# Swapping side chains on a nanobody against a DUF2508 protein

The surface this nanobody covers is largely helical, with a loop joining the helices and charged side chains scattered among hydrophobic ones. It belongs to a DUF2508 domain-containing protein from Clostridiaceae, and the sequence may be just one domain of it. Every structure here is a model, and every verdict on binding is a prediction drawn from a computed interface, with nothing measured.

Target: MNRYSVVQYLLRKGSKYTPKQKKLLKDIEMARQELERCRIYFDTVKDPHLVDYAIYMEEAAKAKYMYLLNEMKKNKIKLKYKNISKNLDNNRKLS

Starting nanobody: QVQLVESGGGLVQAGGSLRLSCAASRRISGISTSAWFRQAPGKEREFVAKIWSDDGSTTYGDSVKGRFTISRDKGKNTVYLQMDSLKPEDTAVYYCAAWTIDRRGRDPDVSSYWGQGTQVTVSS

Predicted starting complex, target first:
Amino acid sequence: MNRYSVVQYLLRKGSKYTPKQKKLLKDIEMARQELERCRIYFDTVKDPHLVDYAIYMEEAAKAKYMYLLNEMKKNKIKLKYKNISKNLDNNRKLS
Amino acid sequence: QVQLVESGGGLVQAGGSLRLSCAASRRISGISTSAWFRQAPGKEREFVAKIWSDDGSTTYGDSVKGRFTISRDKGKNTVYLQMDSLKPEDTAVYYCAAWTIDRRGRDPDVSSYWGQGTQVTVSS
Repeated sequence: MNRYSVVQYLLRKGSKYTPKQKKLLKDIEMARQELERCRIYFDTVKDPHLVDYAIYMEEAAKAKYMYLLNEMKKNKIKLKYKNISKNLDNNRKLS
Repeated sequence: QVQLVESGGGLVQAGGSLRLSCAASRRISGISTSAWFRQAPGKEREFVAKIWSDDGSTTYGDSVKGRFTISRDKGKNTVYLQMDSLKPEDTAVYYCAAWTIDRRGRDPDVSSYWGQGTQVTVSS
């Protein structure tokens, strides 16, 4: 079961989050899933001519996810996605 | 907290050889794929080589196929790039990367790690 299910569970419990916070949580989970899909795509890509495309797609997905994580911090929402955030910070050093 | 560290870069004459190494600052479990990329000044980053941990299969960018060999030492969790028949156009910063799958949770975590790069300069 992916983390999309965790966010849906949190929102289903009659959450104490505002409508803005709920939308942000949904957007974050969608962006996380897209980043995961991009990383899995790179892992499975065998055609060397598609590898650079796969990396660009991962980088774009990471940028959107990082943006949304920053918005979550601005809105004082606390989630346990620490391992994902650490990996994104490491990749930033290559830019 | 985990960082990849490249080593083995330097200055070498055209036609020469160089071996790059990539190791993690701490042990990484679940590495599924390792790869090398390179970037020369003013150019886009370019794929060099990729190796799958499961079966050891490899794929290479067109510009290095037949000259470079990627390999992995499972015991040391270290990835290598053997570069032979070097050309001035191979001059670049070389980056290693790894993709991991952590299956300890209900949902697997897929992460990527990158090194800071090592300079390779090939003189004519």

Numbering runs sequentially along each chain, without an antibody scheme. At the start, the binder's framework residues Phe37 and Phe47 cover the target's Phe42, Pro48, Val51 and Ile55. CDR1 and CDR2 meet the target from Phe42 to Lys46, while CDR3 reaches its Arg39, Ile40 and Glu58. Each variant makes one swap in the binder and is compared with the working design, the best so far.

## Ser111 to Gln

Carrying Ser111 to Gln, the nanobody is probably a much weaker binder than the starting design. This CDR3 serine only grazes the target's Arg39 and Asn87. Glutamine finds no lasting partner, and the binder docks differently. So little direct contact is lost that the cause may lie in the loop's shape.

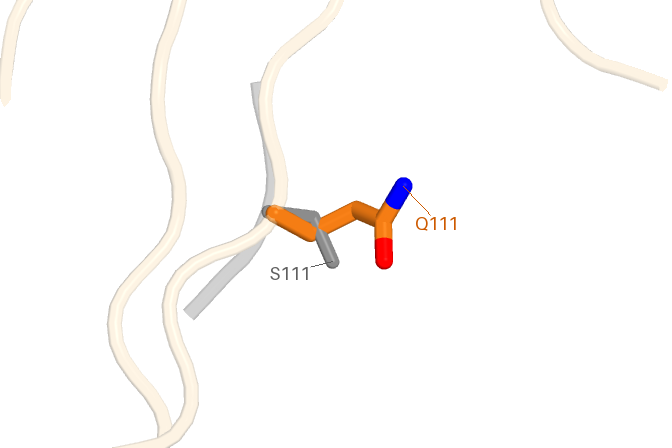
Ser111 to Gln, with the old binder laid onto the new pose, the old side chain gray and the new one orange; target residues, blue in these close-ups, are too distant to appear. These views use one predicted model apiece and draw its polar contacts as dashes; only those that persist from model to model count as bonds in the text.

## Asp107 to Glu

With Asp107 to Glu, predicted binding holds steady. In CDR3, the aspartate brushes the target's first residues, Met1 to Arg3. The longer glutamate lies near the target's Glu36, a like charge, at no evident cost. The swap is not kept.

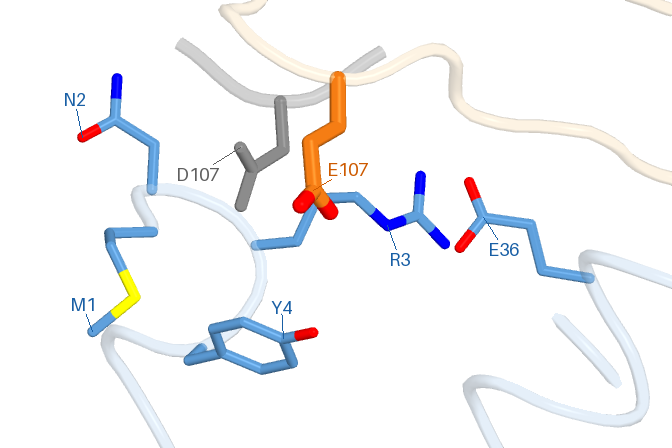
Asp107 to Glu, with the target's Met1, Asn2, Arg3, Tyr4 and Glu36.

## Ala35 to Ile

Modeling Ala35 to Ile suggests that it severely impairs binding. The CDR1 alanine lightly touches the target's Phe42, and with isoleucine the binder has no reliable placement. A hydrophobic neighbor does not guarantee spare room, and the branched side chain may crowd this spot.

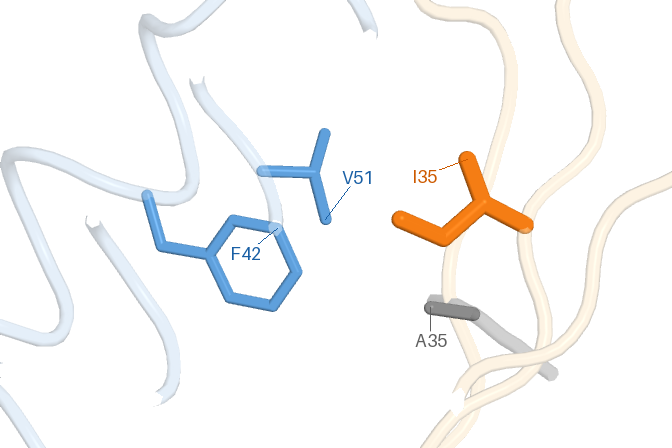
Ala35 to Ile, with the target's Phe42 and Val51.

## Trp52 to Tyr

The Trp52 to Tyr variant matches the working design in predicted binding. In CDR2, tryptophan hydrogen-bonds to the backbone of the target's Asp43 and rests against Val45 and Lys46. With tyrosine the binder takes a different pose, in which the ring meets the target's Arg39 and Glu58 and hydrogen-bonds to the latter. A similar outcome can thus hide a different interface. Trp52 stays.

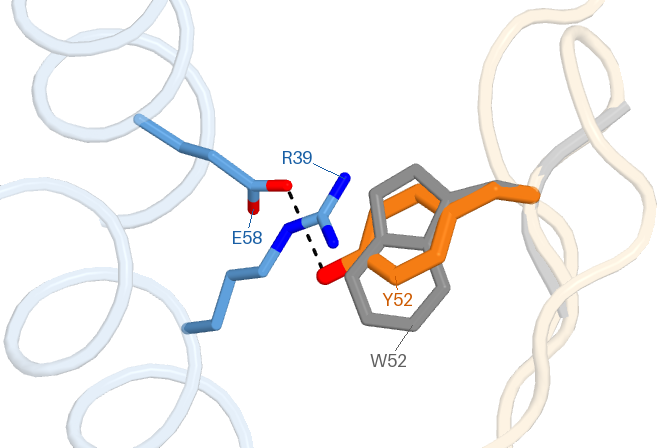
Trp52 to Tyr, with the old binder laid onto the new pose and the target's Arg39 and Glu58.

## Trp99 to Tyr

Carrying Trp99 to Tyr, the nanobody is probably a stronger binder. The CDR3 tryptophan lies against the target's Arg39, Phe42 and Ile55 and hydrogen-bonds to Glu58. Tyrosine keeps that bond and the Arg39 and Phe42 contacts, but leans on Glu58 in place of Ile55. The binder's Val110 also loses its backbone hydrogen bond to Arg39.

The contacts alone do not explain the gain, though a smaller ring with a polar tip may better suit this partly charged site. Tyr99 joins the working design.

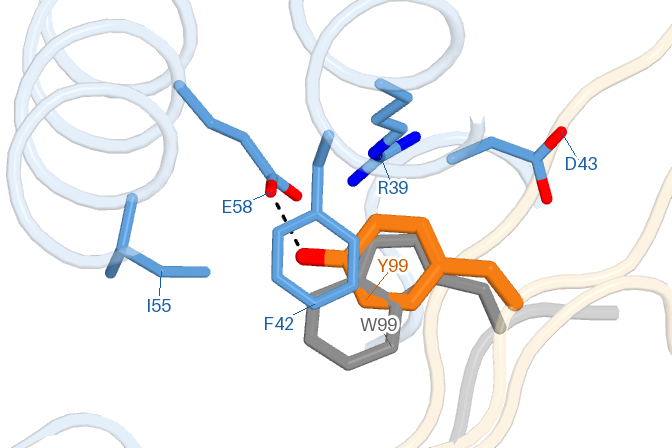
Trp99 to Tyr, with the target's Arg39, Phe42, Asp43, Ile55 and Glu58.

## Thr33 to Ile

With Thr33 to Ile, predicted binding weakens sharply. This CDR1 threonine hydrogen-bonds to both the backbone and the side chain of the target's Asp43. Isoleucine has no hydroxyl to offer, which may be why the model cannot place the variant with confidence.

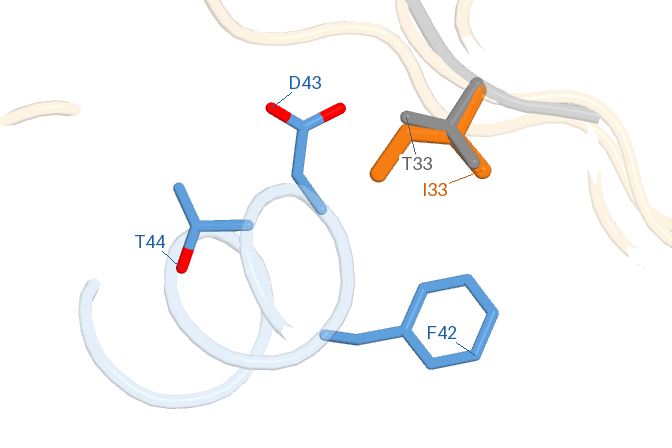
Thr33 to Ile, laid onto the earlier design's pose, with the target's Phe42, Asp43 and Thr44.

## Trp52 to Tyr, alongside Tyr99

Modeled in the Tyr99 background, Trp52 to Tyr appears to impair binding greatly. Position 52 again leaves the target's Asp43, Val45 and Lys46 for Arg39 and Glu58 in a different pose. The same swap was neutral earlier, so an outcome depends on the design it is compared with. Perhaps the alternative pose cannot share in the benefit of Tyr99, which uses those same partners.

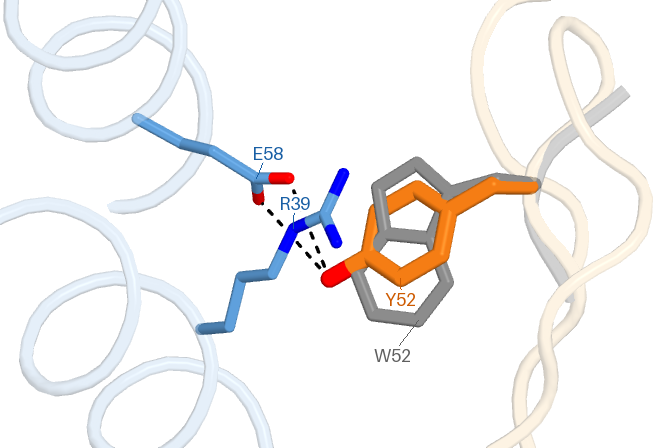
Trp52 to Tyr, with the old binder laid onto the new pose, beside the target's Arg39 and Glu58.

## Ser111 to His

The Ser111 to His variant falls far below the working design in predicted binding. Serine here makes only glancing contact with the target's Arg39 and Asp89, yet histidine leaves the docking uncertain. As with glutamine, the lost contacts seem too slight to account for it.

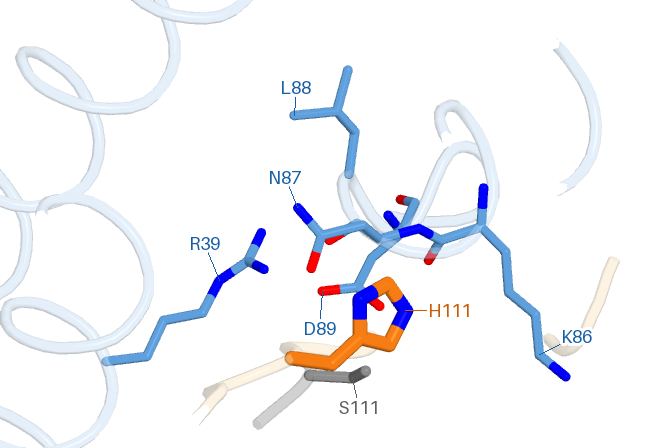
Ser111 to His, laid onto the earlier design's pose, with the target's Arg39 and Lys86 to Asp89.

## Thr33 to Tyr

Carrying Thr33 to Tyr, the nanobody probably binds far more weakly. Threonine's hydrogen bonds to the target's Asp43 give way to a model with no dependable pose. Tyrosine does have a hydroxyl, but at the end of a long ring it is probably misplaced for the same job.

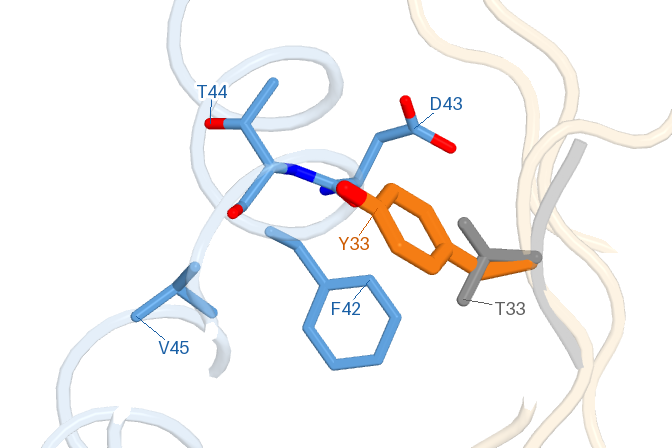
Thr33 to Tyr, laid onto the earlier design's pose, with the target's Phe42, Asp43, Thr44 and Val45.

## Val110 to Thr

With Val110 to Thr, predicted binding improves. The CDR3 valine sits against the target's Arg39 and Ile40. Threonine keeps that packing, extends it to Glu36 and hydrogen-bonds to that glutamate, with backbone hydrogen bonds to Glu36 and Arg39 as well. The binder's Ile101 also settles against the target's Arg39, Ile40 and Asp43.

Threonine is nearly valine's shape, with a hydroxyl replacing a methyl, so it plausibly preserves the fit while satisfying a polar neighbor. The working design now carries Tyr99 and Thr110.

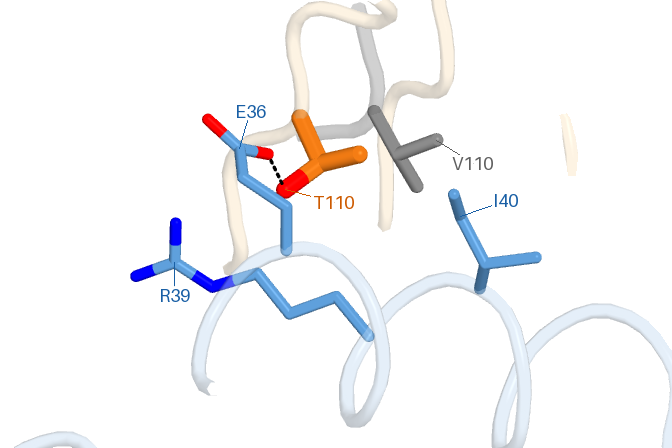
Val110 to Thr, with the target's Glu36, Arg39 and Ile40.

## Trp52 to Glu

In the model, Trp52 to Glu appears to damage binding severely, and no trustworthy pose emerges. Glutamate lacks both the broad ring that covers the target's Val45 and Lys46 and the NH that can donate to the Asp43 backbone. Any attraction to the lysine seems insufficient to compensate.

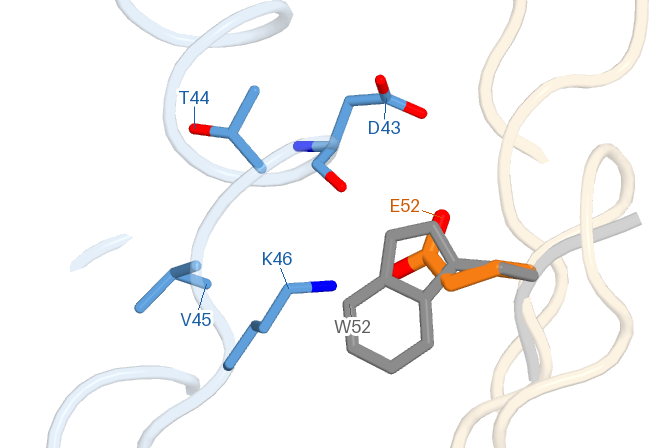
Trp52 to Glu, laid onto the earlier design's pose, with the target's Asp43, Thr44, Val45 and Lys46.

## Ser112 to Asp

The Ser112 to Asp variant is level with the working design in predicted binding. This CDR3 serine hydrogen-bonds to the target's Glu58. Aspartate instead forms salt bridges with the target's Arg39 and Lys62 but sits close to the negative Glu58, so attraction and repulsion may cancel. The binder's Gln1 also comes to rest on the target's Lys93. Ser112 stays.

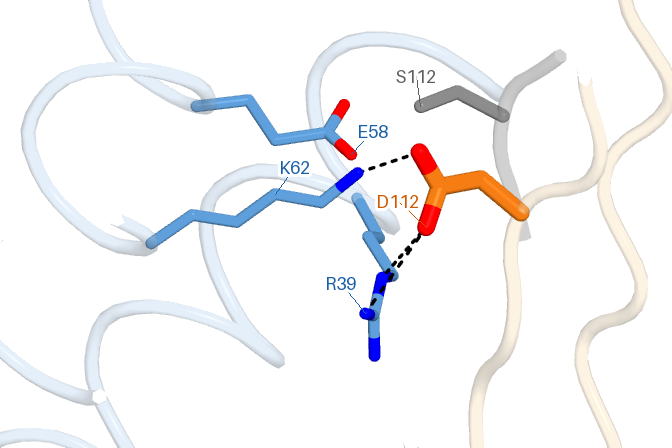
Ser112 to Asp, with the target's Arg39, Glu58 and Lys62.

## Ile101 to Gln

Carrying Ile101 to Gln, the nanobody is probably a weaker binder. The CDR3 isoleucine nestles against the target's Arg39, Ile40 and Asp43, whereas glutamine only skims Asp43. The pose shifts: the binder's Pro108 leaves the target's Ile40 for Arg32, Leu35 and Arg39, and its Thr110 stops packing against Glu36.

The binder's Asp109 escapes the like charge of Glu36, but that is apparently not enough. Charged residues have hydrocarbon stems, and those beside Ile40 may suit a nonpolar partner.

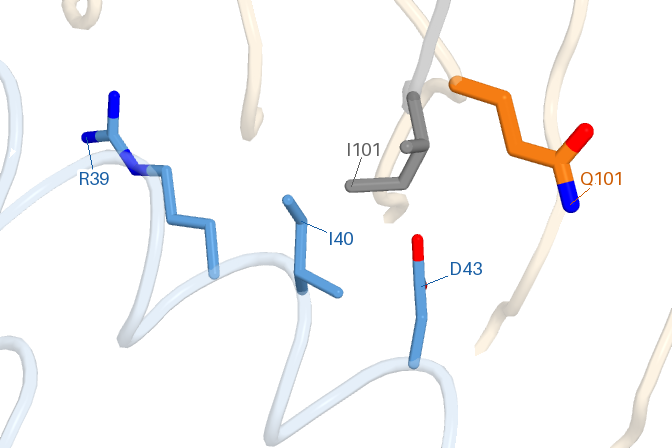
Ile101 to Gln, with the target's Arg39, Ile40 and Asp43.

## Trp52 to Phe

With Trp52 to Phe, predicted binding drops steeply and the binder's position becomes uncertain. Phenylalanine is still aromatic, but it offers less surface to the target's Val45 and Lys46 and cannot hydrogen-bond to the Asp43 backbone. A ring alone seems inadequate here.

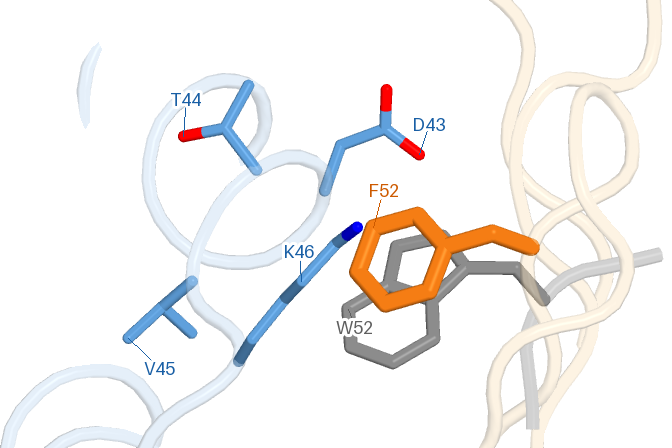
Trp52 to Phe, with the target's Asp43, Thr44, Val45 and Lys46.

## Gly105 to Asn

The Gly105 to Asn model points to heavily impaired binding. This CDR3 glycine has no stable contact with the target, yet asparagine leaves the binder without a convincing pose. Contacts offer no explanation. Glycine allows backbone angles that other residues find costly, and the loop may depend on that freedom.

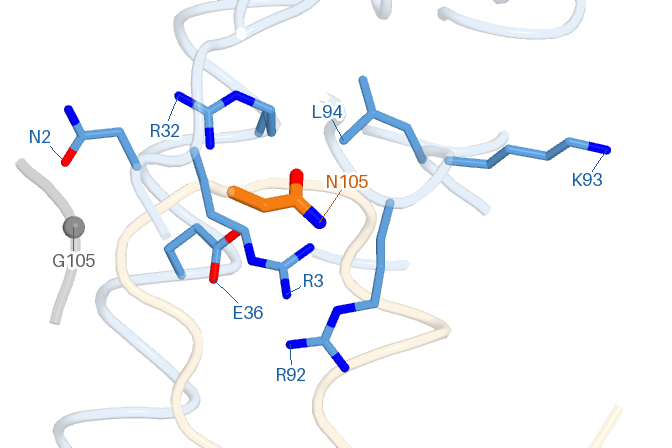
Gly105 to Asn, laid onto the earlier design's pose, with target residues including Arg32, Glu36 and Arg92 to Leu94.

## Ser111 to Ala

The Ser111 to Ala variant trails the working design by a wide margin in predicted binding. Serine's touch on the target's Arg39 is faint, but with alanine the model cannot settle on a placement. Because alanine is smaller, bulk cannot explain every loss at this position. A short side chain with a hydroxyl may be what holds CDR3 in shape.

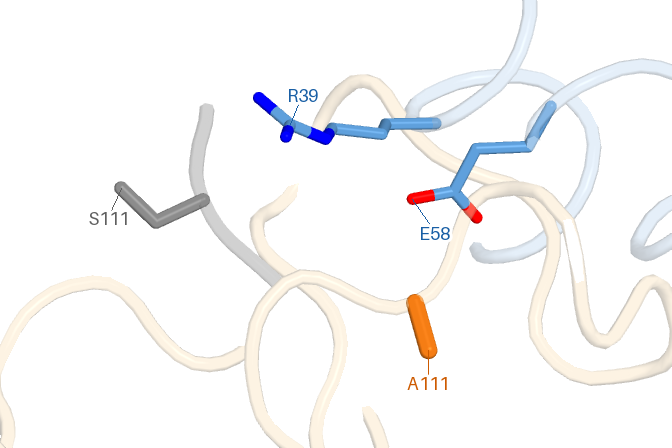
Ser111 to Ala, laid onto the earlier design's pose, with the target's Arg39 and Glu58.

## Thr33 to Val

Carrying Thr33 to Val, the nanobody is probably a far weaker binder, and its pose is unresolved. Threonine now rests against the target's Phe42 and hydrogen-bonds to Asp43. Valine has almost the same shape without the hydroxyl, making this the cleanest evidence that the hydrogen bond matters.

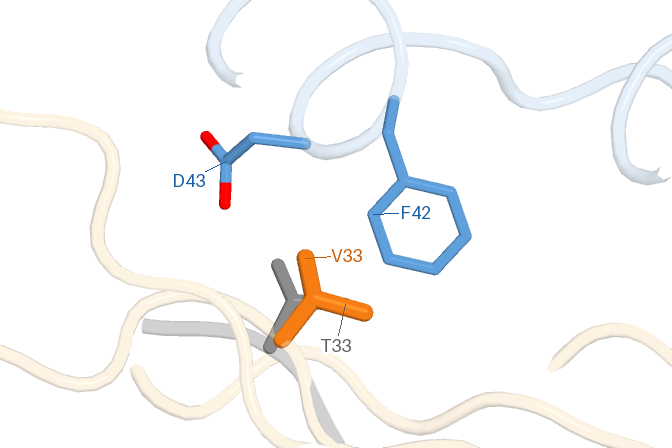
Thr33 to Val, laid onto the earlier design's pose, with the target's Phe42 and Asp43.

## Trp52 to Asn

With Trp52 to Asn, predicted binding weakens greatly. Asparagine keeps the hydrogen bond to the target's Asp43 backbone but loses the packing against Val45 and Lys46. The pose shifts, and the binder's framework loses contacts too: Phe37 with the target's Phe42, Glu44 with Tyr56, and Phe47 with Asp52. Together with the phenylalanine variant, this suggests that tryptophan serves through both its donor and its broad ring.

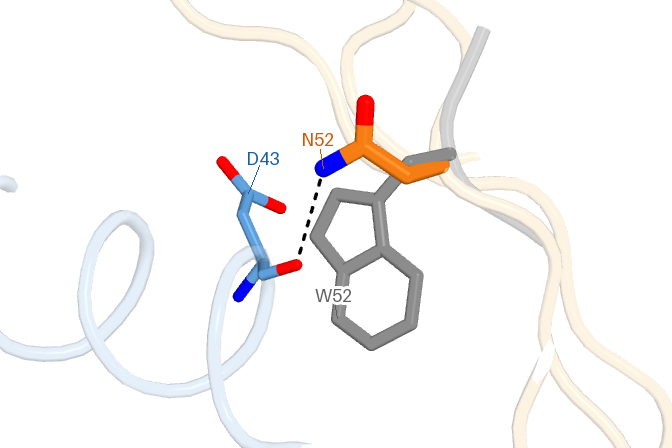
Trp52 to Asn, with the old binder laid onto the new pose and the target's Asp43.

## Arg104 to Ser

As modeled, Arg104 to Ser appears to leave binding unaffected. Neither side chain keeps in contact with the target from this CDR3 position. The binder's Ile101 loses its contact with the target's Arg39, and its Arg103 loses a salt bridge to Asp43, without evident penalty. Arg104 stays.

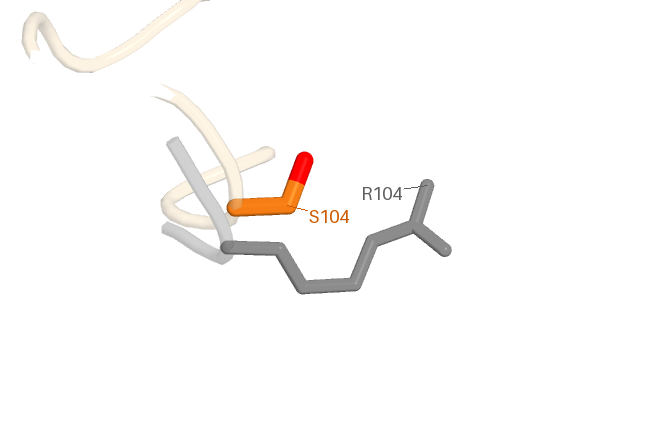
Arg104 to Ser, with the old binder laid onto the new pose and no target residue near enough to draw.

## What this target wants from a binder

The best design carries Trp99 to Tyr and Val110 to Thr. It is predicted to bind far better than the starting nanobody, with moderate confidence in the modeled interface.

Final nanobody: QVQLVESGGGLVQAGGSLRLSCAASRRISGISTSAWFRQAPGKEREFVAKIWSDDGSTTYGDSVKGRFTISRDKGKNTVYLQMDSLKPEDTAVYYCAAYTIDRRGRDPDTSSYWGQGTQVTVSS

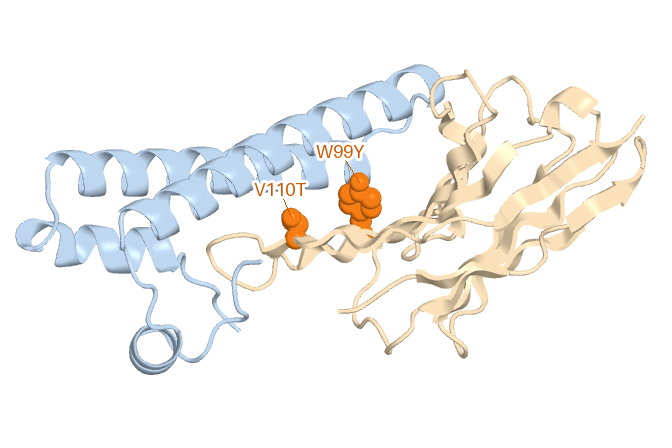
The final complex, with the target pale blue, the binder pale orange and the side chains that differ from the start as orange spheres.

The predictions favor side chains that combine close packing with a well-placed hydrogen bond. In the binder, that means Thr33 at the target's Phe42 and Asp43, Trp52 along Asp43 to Lys46, Tyr99 among Arg39, Phe42 and Glu58, and Thr110 against Glu36, Arg39 and Ile40. Nonpolar Ile101 is preferred to glutamine beside the target's Ile40.

The binder's framework residues Phe37, Phe47 and Trp114 cover the hydrophobic patch around the target's Val51 and Ile55, and its Arg45 pairs with the target's Glu59, although no swap tests these.

The predictions argue against replacing the binder's Trp52, removing or relocating the Thr33 hydroxyl, and adding bulk at Ala35. They also favor leaving Gly105 and Ser111 alone, despite how little these touch the target. The swaps at binder positions 104, 107 and 112 are tolerated but bring no predicted gain, even where new salt bridges form.